Antibody mutations against KhpA

The target is the RNA-binding protein KhpA from an Armatimonadota bacterium: MGYGEFVEYCVKGLVANPEAVDIEVIEEGDAYVVRIKTDPEDVGKVIGKNGRLITAIRSIVSAAAEKKGEKAFVKVLTDSDE

The starting Fv, with heavy (HC) and light (LC) chains each numbered sequentially: VH: QVQLQESGPGLVKPSETLSLTCTVSGGSISDRNYMWGWIRQPPGKGLEWIGSIFYSGSTYYNPSLKSRVTISVDTSKNQFSLKMNSMTAADTAVYYCARLSRTILNGPFDKYGWYFAYWGQGTLVTVSS VL: QSALTQPPSVSGAPGQRVAISCTGSSANDLGGILVHWYQQLPRTAPKLLIYGNSKRPSGVPDRFSGSQSGTSASLVITGLQPEDEADYFCQSSDSDGTVLVFGTGTKVTVL

Here is the predicted structure of the unmutated complex.
Amino acid sequence: MGYGEFVEYCVKGLVANPEAVDIEVIEEGDAYVVRIKTDPEDVGKVIGKNGRLITAIRSIVSAAAEKKGEKAFVKVLTDSDE
Amino acid sequence: QVQLQESGPGLVKPSETLSLTCTVSGGSISDRNYMWGWIRQPPGKGLEWIGSIFYSGSTYYNPSLKSRVTISVDTSKNQFSLKMNSMTAADTAVYYCARLSRTILNGPFDKYGWYFAYWGQGTLVTVSS
Amino acid sequence: QSALTQPPSVSGAPGQRVAISCTGSSANDLGGILVHWYQQLPRTAPKLLIYGNSKRPSGVPDRFSGSQSGTSASLVITGLQPEDEADYFCQSSDSDGTVLVFGTGTKVTVL
């Protein structure tokens, strides 16, 4: 199972505009980073109450990566992040 | 820079509906990155968030006011509006419009919130019998 | 629970340090709160002072600082100046960002 495919499936199920979901997996050092971009109005729907939804996604990805001997992180992108 | 200006009546009779408009200049009401909001402040008292709207029409209201508040957007005039039904003396306040910006704090637990980056000058609305 | 709690007033002499607390009453929020601060000078609209717990927008002097720990946040003013005499409000949102809540407000008096 690919990290990007899993994250995309979860995120598209949470947002109002699944057509705007863009998932990119990049390598940074010895780790994978799954980058989530959505419709700006959907960011809160991915993060969830107290960050619980994104934390759950992150925990599953991290556990899957540990089983493979890898490191993987998940980041939600916003236009205000510089 | 974006500027916001409230307009509407300064006097409203009890039981009637308040209607206010906020005109946005130096920016577009259609920018999907922002919400547009209303806040009020009774004389000598604190601030109370009334509600906020995305350009798409998605709205969020203060639960204590939700039953009598409507916020809407008029893209053709670059404006958003507040209607508040059943006004009473307790609703006498300065009403502000504002643009909301969001921020995220990444970490083990991401935190996400909205804040009021730009405010109008405010307009006093008095409810008088 | 409807509002964030702040002390009604604090005071200090010019050059001193004052701190304003902002405390949430929700026992069910985990991972802390994300708090913003506003300054309201007499007869003016509020102005953004601090956002995201500790970030200063352009034009805000570095003598204003914010921090957050647990269920509480703090605004600190160092080098207190006469023009800092104002009302200060904290503000947060609920955990999913759909309900916004202001603090009760703190009047800062410069002696």

Nothing here is measured in a lab: every structure and outcome is a computed prediction.

Q: How does predicted affinity change with HC F54→N, HC S56→G and LC L30→N?

A: It falls sharply. CDR-H2 gives up a ring and a hydroxyl that both meet target E41, whereas LC L30 only grazes the target. The variant cannot be placed reliably, so its contacts are unknown.

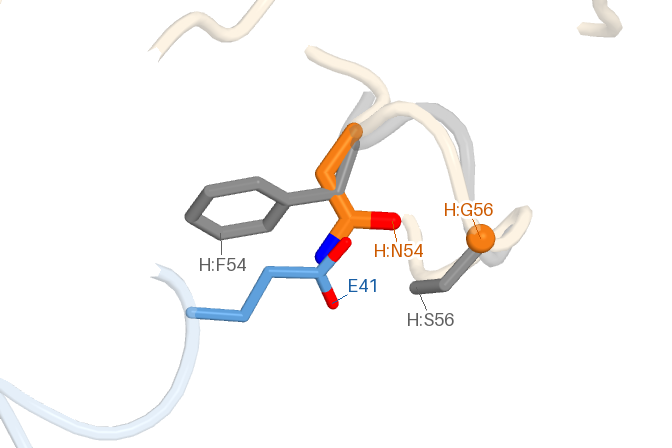
HC F54→N and S56→G overlaid on the earlier pose near target E41, with old side chains gray, new ones orange and target residues blue. Throughout, dashed lines are the polar contacts of just the one model drawn; some don't hold up in repeat predictions, and the text doesn't count them.

Q: Is the HC R32→M, I104→V variant predicted to bind more strongly?

A: No, it appears much weaker, with no dependable pose. Methionine cannot keep the CDR-H1 salt bridge to target D39, and valine shortens a CDR-H3 side chain that rests against target I47 and T78.

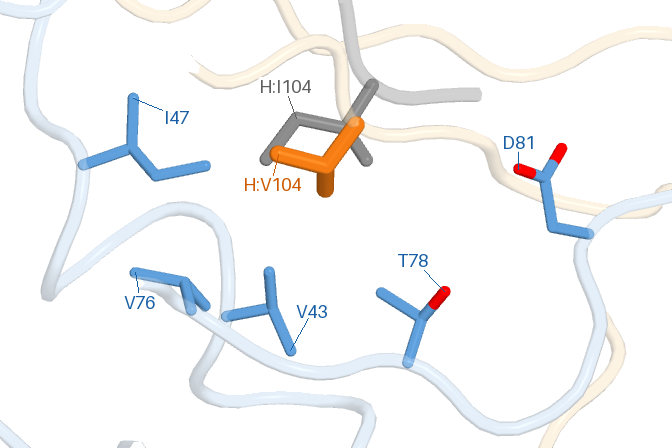
HC I104→V near target V43, I47, V76 and T78.

Q: Do HC R102→Y and Y112→L make the binder stick better?

A: Yes, predicted binding improves greatly, making this the running best. In CDR-H3, HC Y102 trades arginine's hydrogen bond to the target P40 backbone for packing across P40, V43 and T78, a largely nonpolar patch that plausibly suits a ring. HC L112 keeps target V43 but releases G44 and I47. Either mutation could drive the gain.

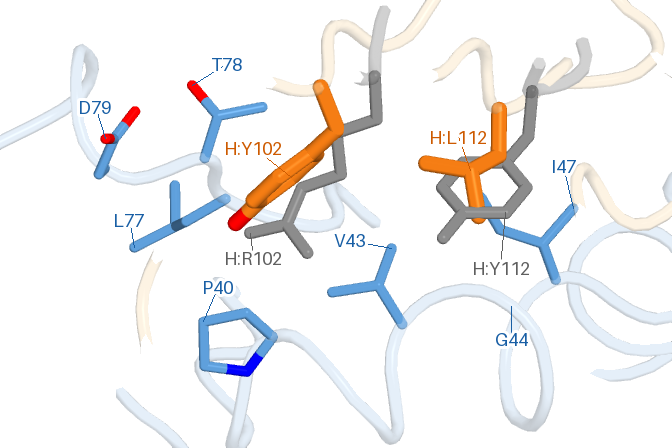
HC R102→Y and Y112→L near target P40, V43, I47 and T78.

Q: What happens to predicted affinity with HC R32→S, F54→W, Y102→V and G107→L?

A: It drops steeply, and the pose shifts. The salt bridge to target D39 disappears, and the small HC V102 no longer covers target P40 or V43. HC W54 and L107 make much the same contacts as their predecessors.

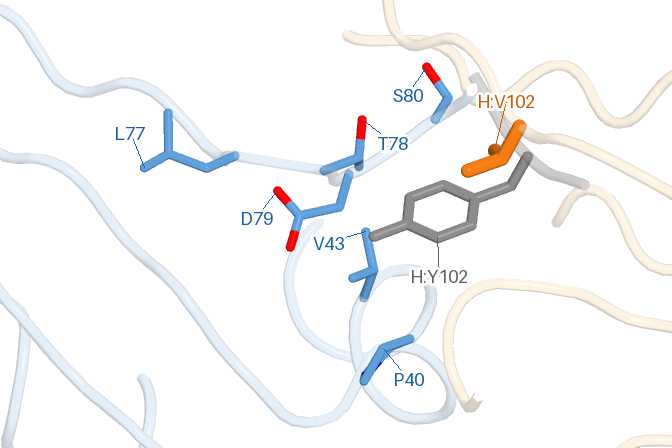
HC Y102→V near target P40, V43, T78 and S80.

Q: Are HC R32→W and P108→H predicted to strengthen binding?

A: No, it appears far weaker. Tryptophan lies against target A20, D39 and P40 but cannot pair charges with D39. HC H108 loses proline's backbone hydrogen bond to target T55, perhaps because the loop loosens.

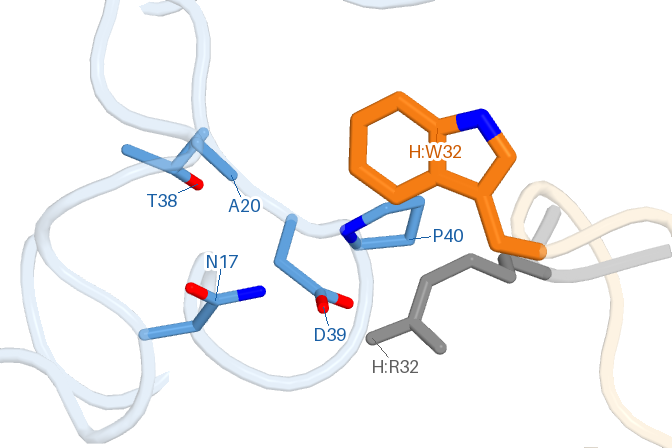
HC R32→W near target A20, D39 and P40.

Q: Do HC R32→Q, F54→G, S58→G and Y102→L help the binder hold on?

A: No, predicted binding is much worse. The glycines strip packing and a hydrogen bond from target E41, and glutamine forfeits the bridge to target D39. Leucine still reaches target P40 and V43, but not T78.

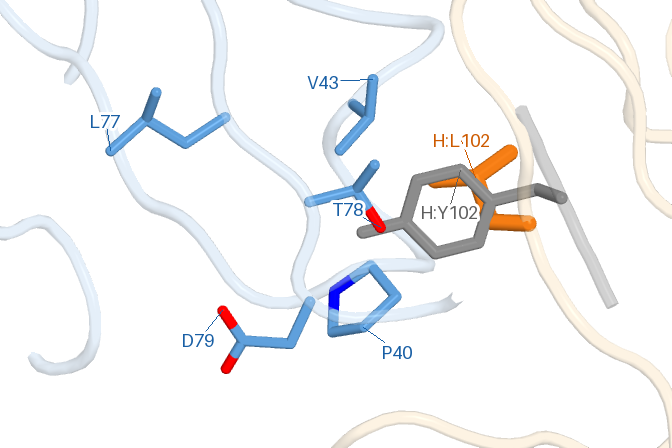
HC Y102→L near target P40, V43 and T78.

Q: How does predicted affinity respond to HC D110→E and LC S95→F?

A: It falls. Glutamate retains the salt bridge to target R58 and the packing against I47 and I54. In CDR-L3, phenylalanine loses serine's contact with target K49 and N50, which may account for the decline.

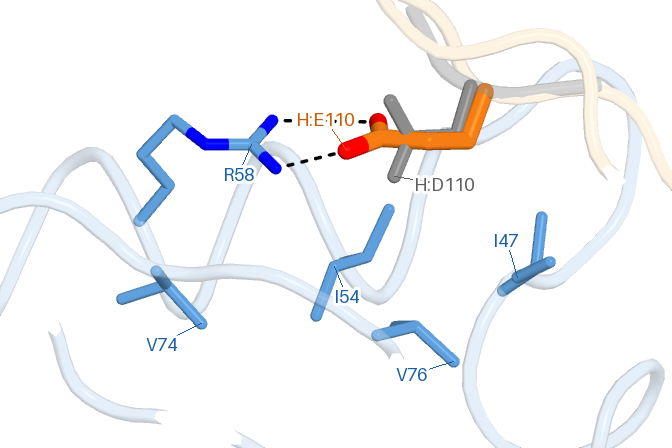
HC D110→E near target I47, I54 and R58.

Q: Is stronger binding predicted for HC D110→L, HC L112→Q and LC D29→H?

A: No, it appears weaker. HC L110 replaces the salt bridge to target R58 with packing, and polar HC Q112 moves from target V43 to I47. HC Y102 and I104 also lose nonpolar contacts. LC position 29 has no stable partner before or after.

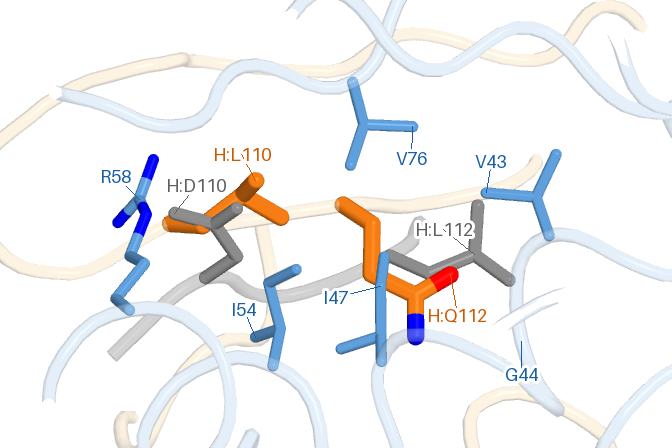
HC D110→L and L112→Q near target V43, I47 and R58.

Q: Does the binder stick better with HC F109→I, LC G32→V and LC D96→E?

A: Yes, predicted binding improves, and all three join the running best. HC I109 eases off target T55, but LC V32 in CDR-L1 now meets target N50, and the longer LC E96 adds target G44 and G48 to its K49 contact. Broader light-chain contact may outweigh the loss.

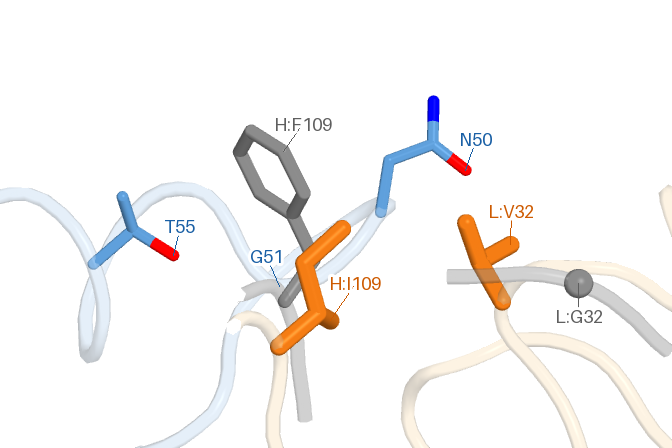
HC F109→I and LC G32→V near target N50, G51 and T55.

Q: What do HC S56→K, I104→T and G107→S, with LC P57→S, do to predicted affinity?

A: It falls a long way. Threonine exchanges isoleucine's packing against target V43, V76 and T78 for a backbone hydrogen bond to D79, probably a poor trade. HC S107 loses glycine's backbone bond to target R58. Lysine leaves target E41 to pair with D39, while the LC mutation is peripheral.

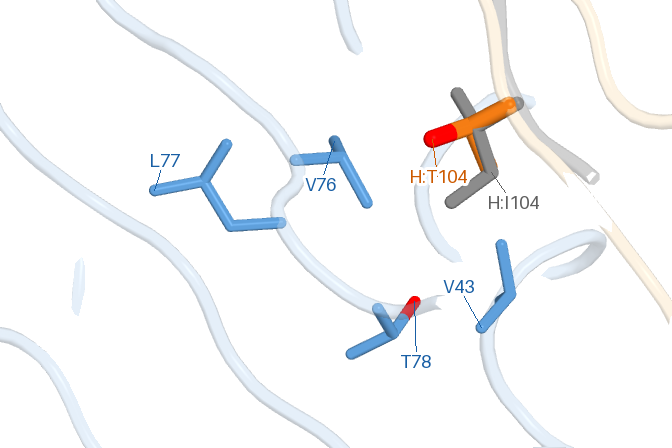
HC I104→T near target V43, V76 and T78.

Q: Are HC S58→N, Y102→E and L112→P, with LC S95→R, predicted to tighten binding?

A: No, it appears much weaker. HC E102 loses tyrosine's contacts with target P40 and D79 and sets a charge against nonpolar V43, a likely mismatch. LC R95 drops the hydrogen bond to the target N50 backbone. HC N58 and P112 keep their partners.

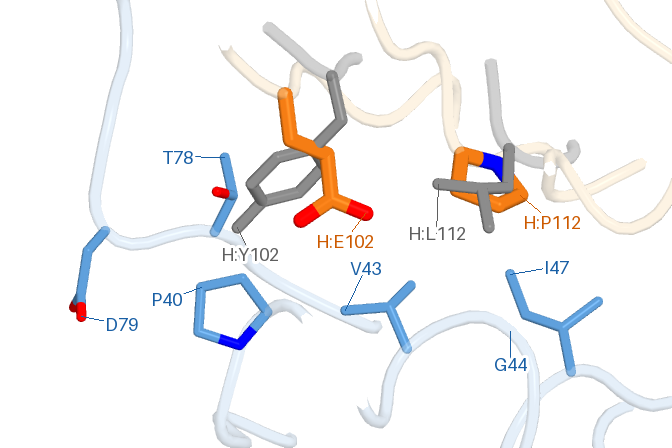
HC Y102→E and L112→P near target P40, V43, I47 and D79.

Q: Do HC R32→K, S56→R and D110→A, with LC G31→A, improve the binder's grip?

A: Yes, predicted binding improves, and this becomes the running best. Salt bridges to target D39 and R58 vanish, as does a hydrogen bond to E41, so none seems essential. Lysine rests on target P40, alanine keeps target I54, and LC A31 makes no lasting contact. HC N106 now hydrogen-bonds to target R58, possibly because alanine leaves room. The contacts only partly explain the gain.

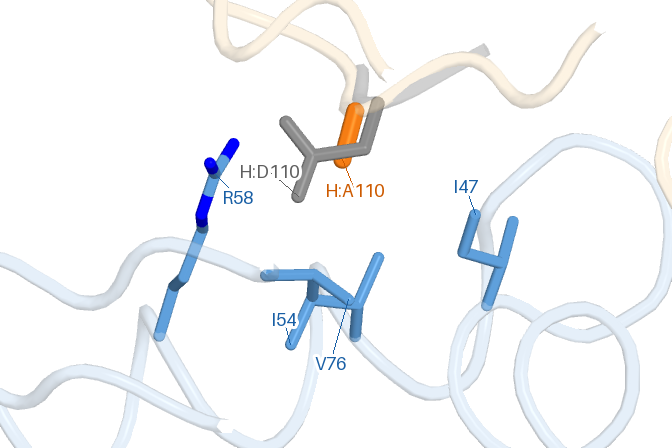
HC D110→A near target I47, I54 and R58.

Q: How does predicted affinity change with HC Y102→F and N106→F?

A: It falls sharply. HC F106 lies against target K75 and V76 but cannot form asparagine's hydrogen bonds to R58 and the V76 backbone. HC F102, lacking the hydroxyl, loses target P40. Either missing polar group could matter.

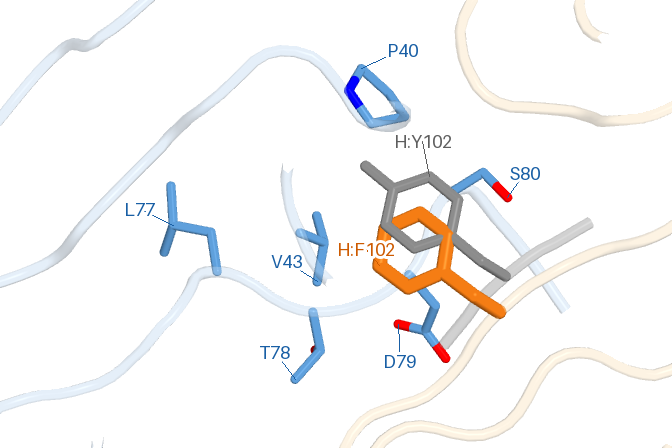
HC Y102→F near target P40, V43 and T78.

Q: Is the HC F54→M, HC Y60→F, LC S95→G variant predicted to bind more strongly?

A: No, it appears weaker. Methionine keeps target P40 and E41, and HC F60 loses only a glancing contact. Glycine still bonds to the target N50 backbone, but neighbouring LC E96 slips off target G44 and G48, perhaps through added flexibility.

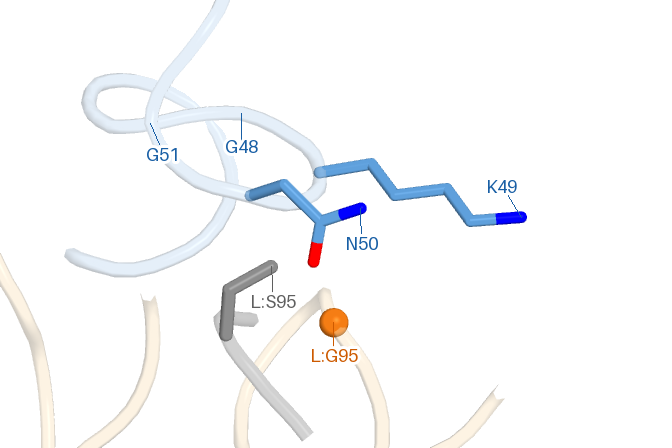
LC S95→G near target G48, K49 and N50.

Q: Do HC S58→T and L105→D make the binder stick better?

A: No, predicted binding stays roughly where it is, and neither is kept. Threonine, which also has a hydroxyl, preserves the hydrogen bond to target E41. Neither residue at HC position 105 engages the target consistently.

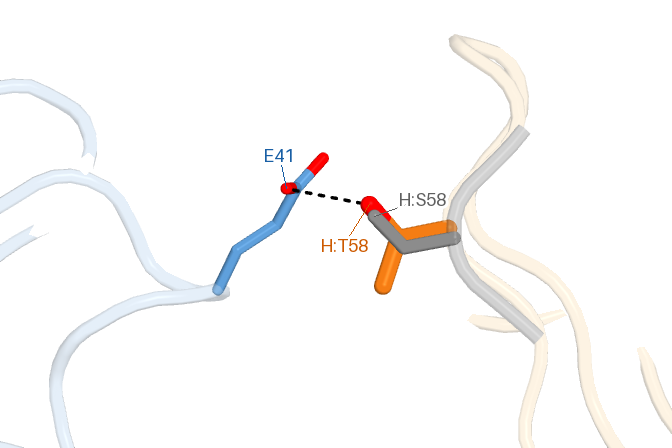
HC S58→T beside target E41.

The overall best, predicted to bind far better than the start, carries HC R32→K, S56→R, R102→Y, F109→I, D110→A and Y112→L, with LC G31→A, G32→V and D96→E: VH: QVQLQESGPGLVKPSETLSLTCTVSGGSISDKNYMWGWIRQPPGKGLEWIGSIFYRGSTYYNPSLKSRVTISVDTSKNQFSLKMNSMTAADTAVYYCARLSYTILNGPIAKLGWYFAYWGQGTLVTVSS VL: QSALTQPPSVSGAPGQRVAISCTGSSANDLAVILVHWYQQLPRTAPKLLIYGNSKRPSGVPDRFSGSQSGTSASLVITGLQPEDEADYFCQSSDSEGTVLVFGTGTKVTVL

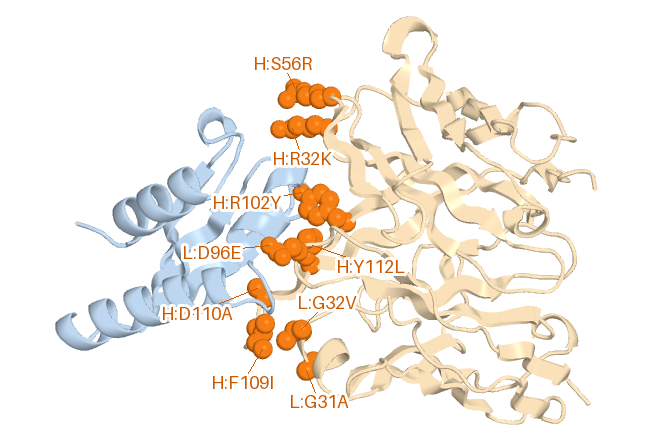
The final complex, with the target pale blue, the binder pale orange and mutated side chains as orange spheres.

Because every trial combines mutations, preferences at single positions are inferences. The predictions favor covering target P40, V43, V76 and T78 with aromatic and aliphatic side chains: HC F54, Y102, I104, L112 and W114. Around these, they favor neutral hydrogen-bonding groups: serine or threonine at HC 58 for target E41, HC N106 for target R58 and the V76 backbone, and LC S95 for target N50. A small HC A110 appears to suit target I54, while LC V32 and E96 extend contact along the target's G48 to N50 loop.

The predictions disfavor designs that replace HC F54 or Y102, shrink HC I104, or remove the polar groups of HC N106 or LC S95. Designs without a positive charge at HC 32 also fare poorly, although its salt bridge appears dispensable.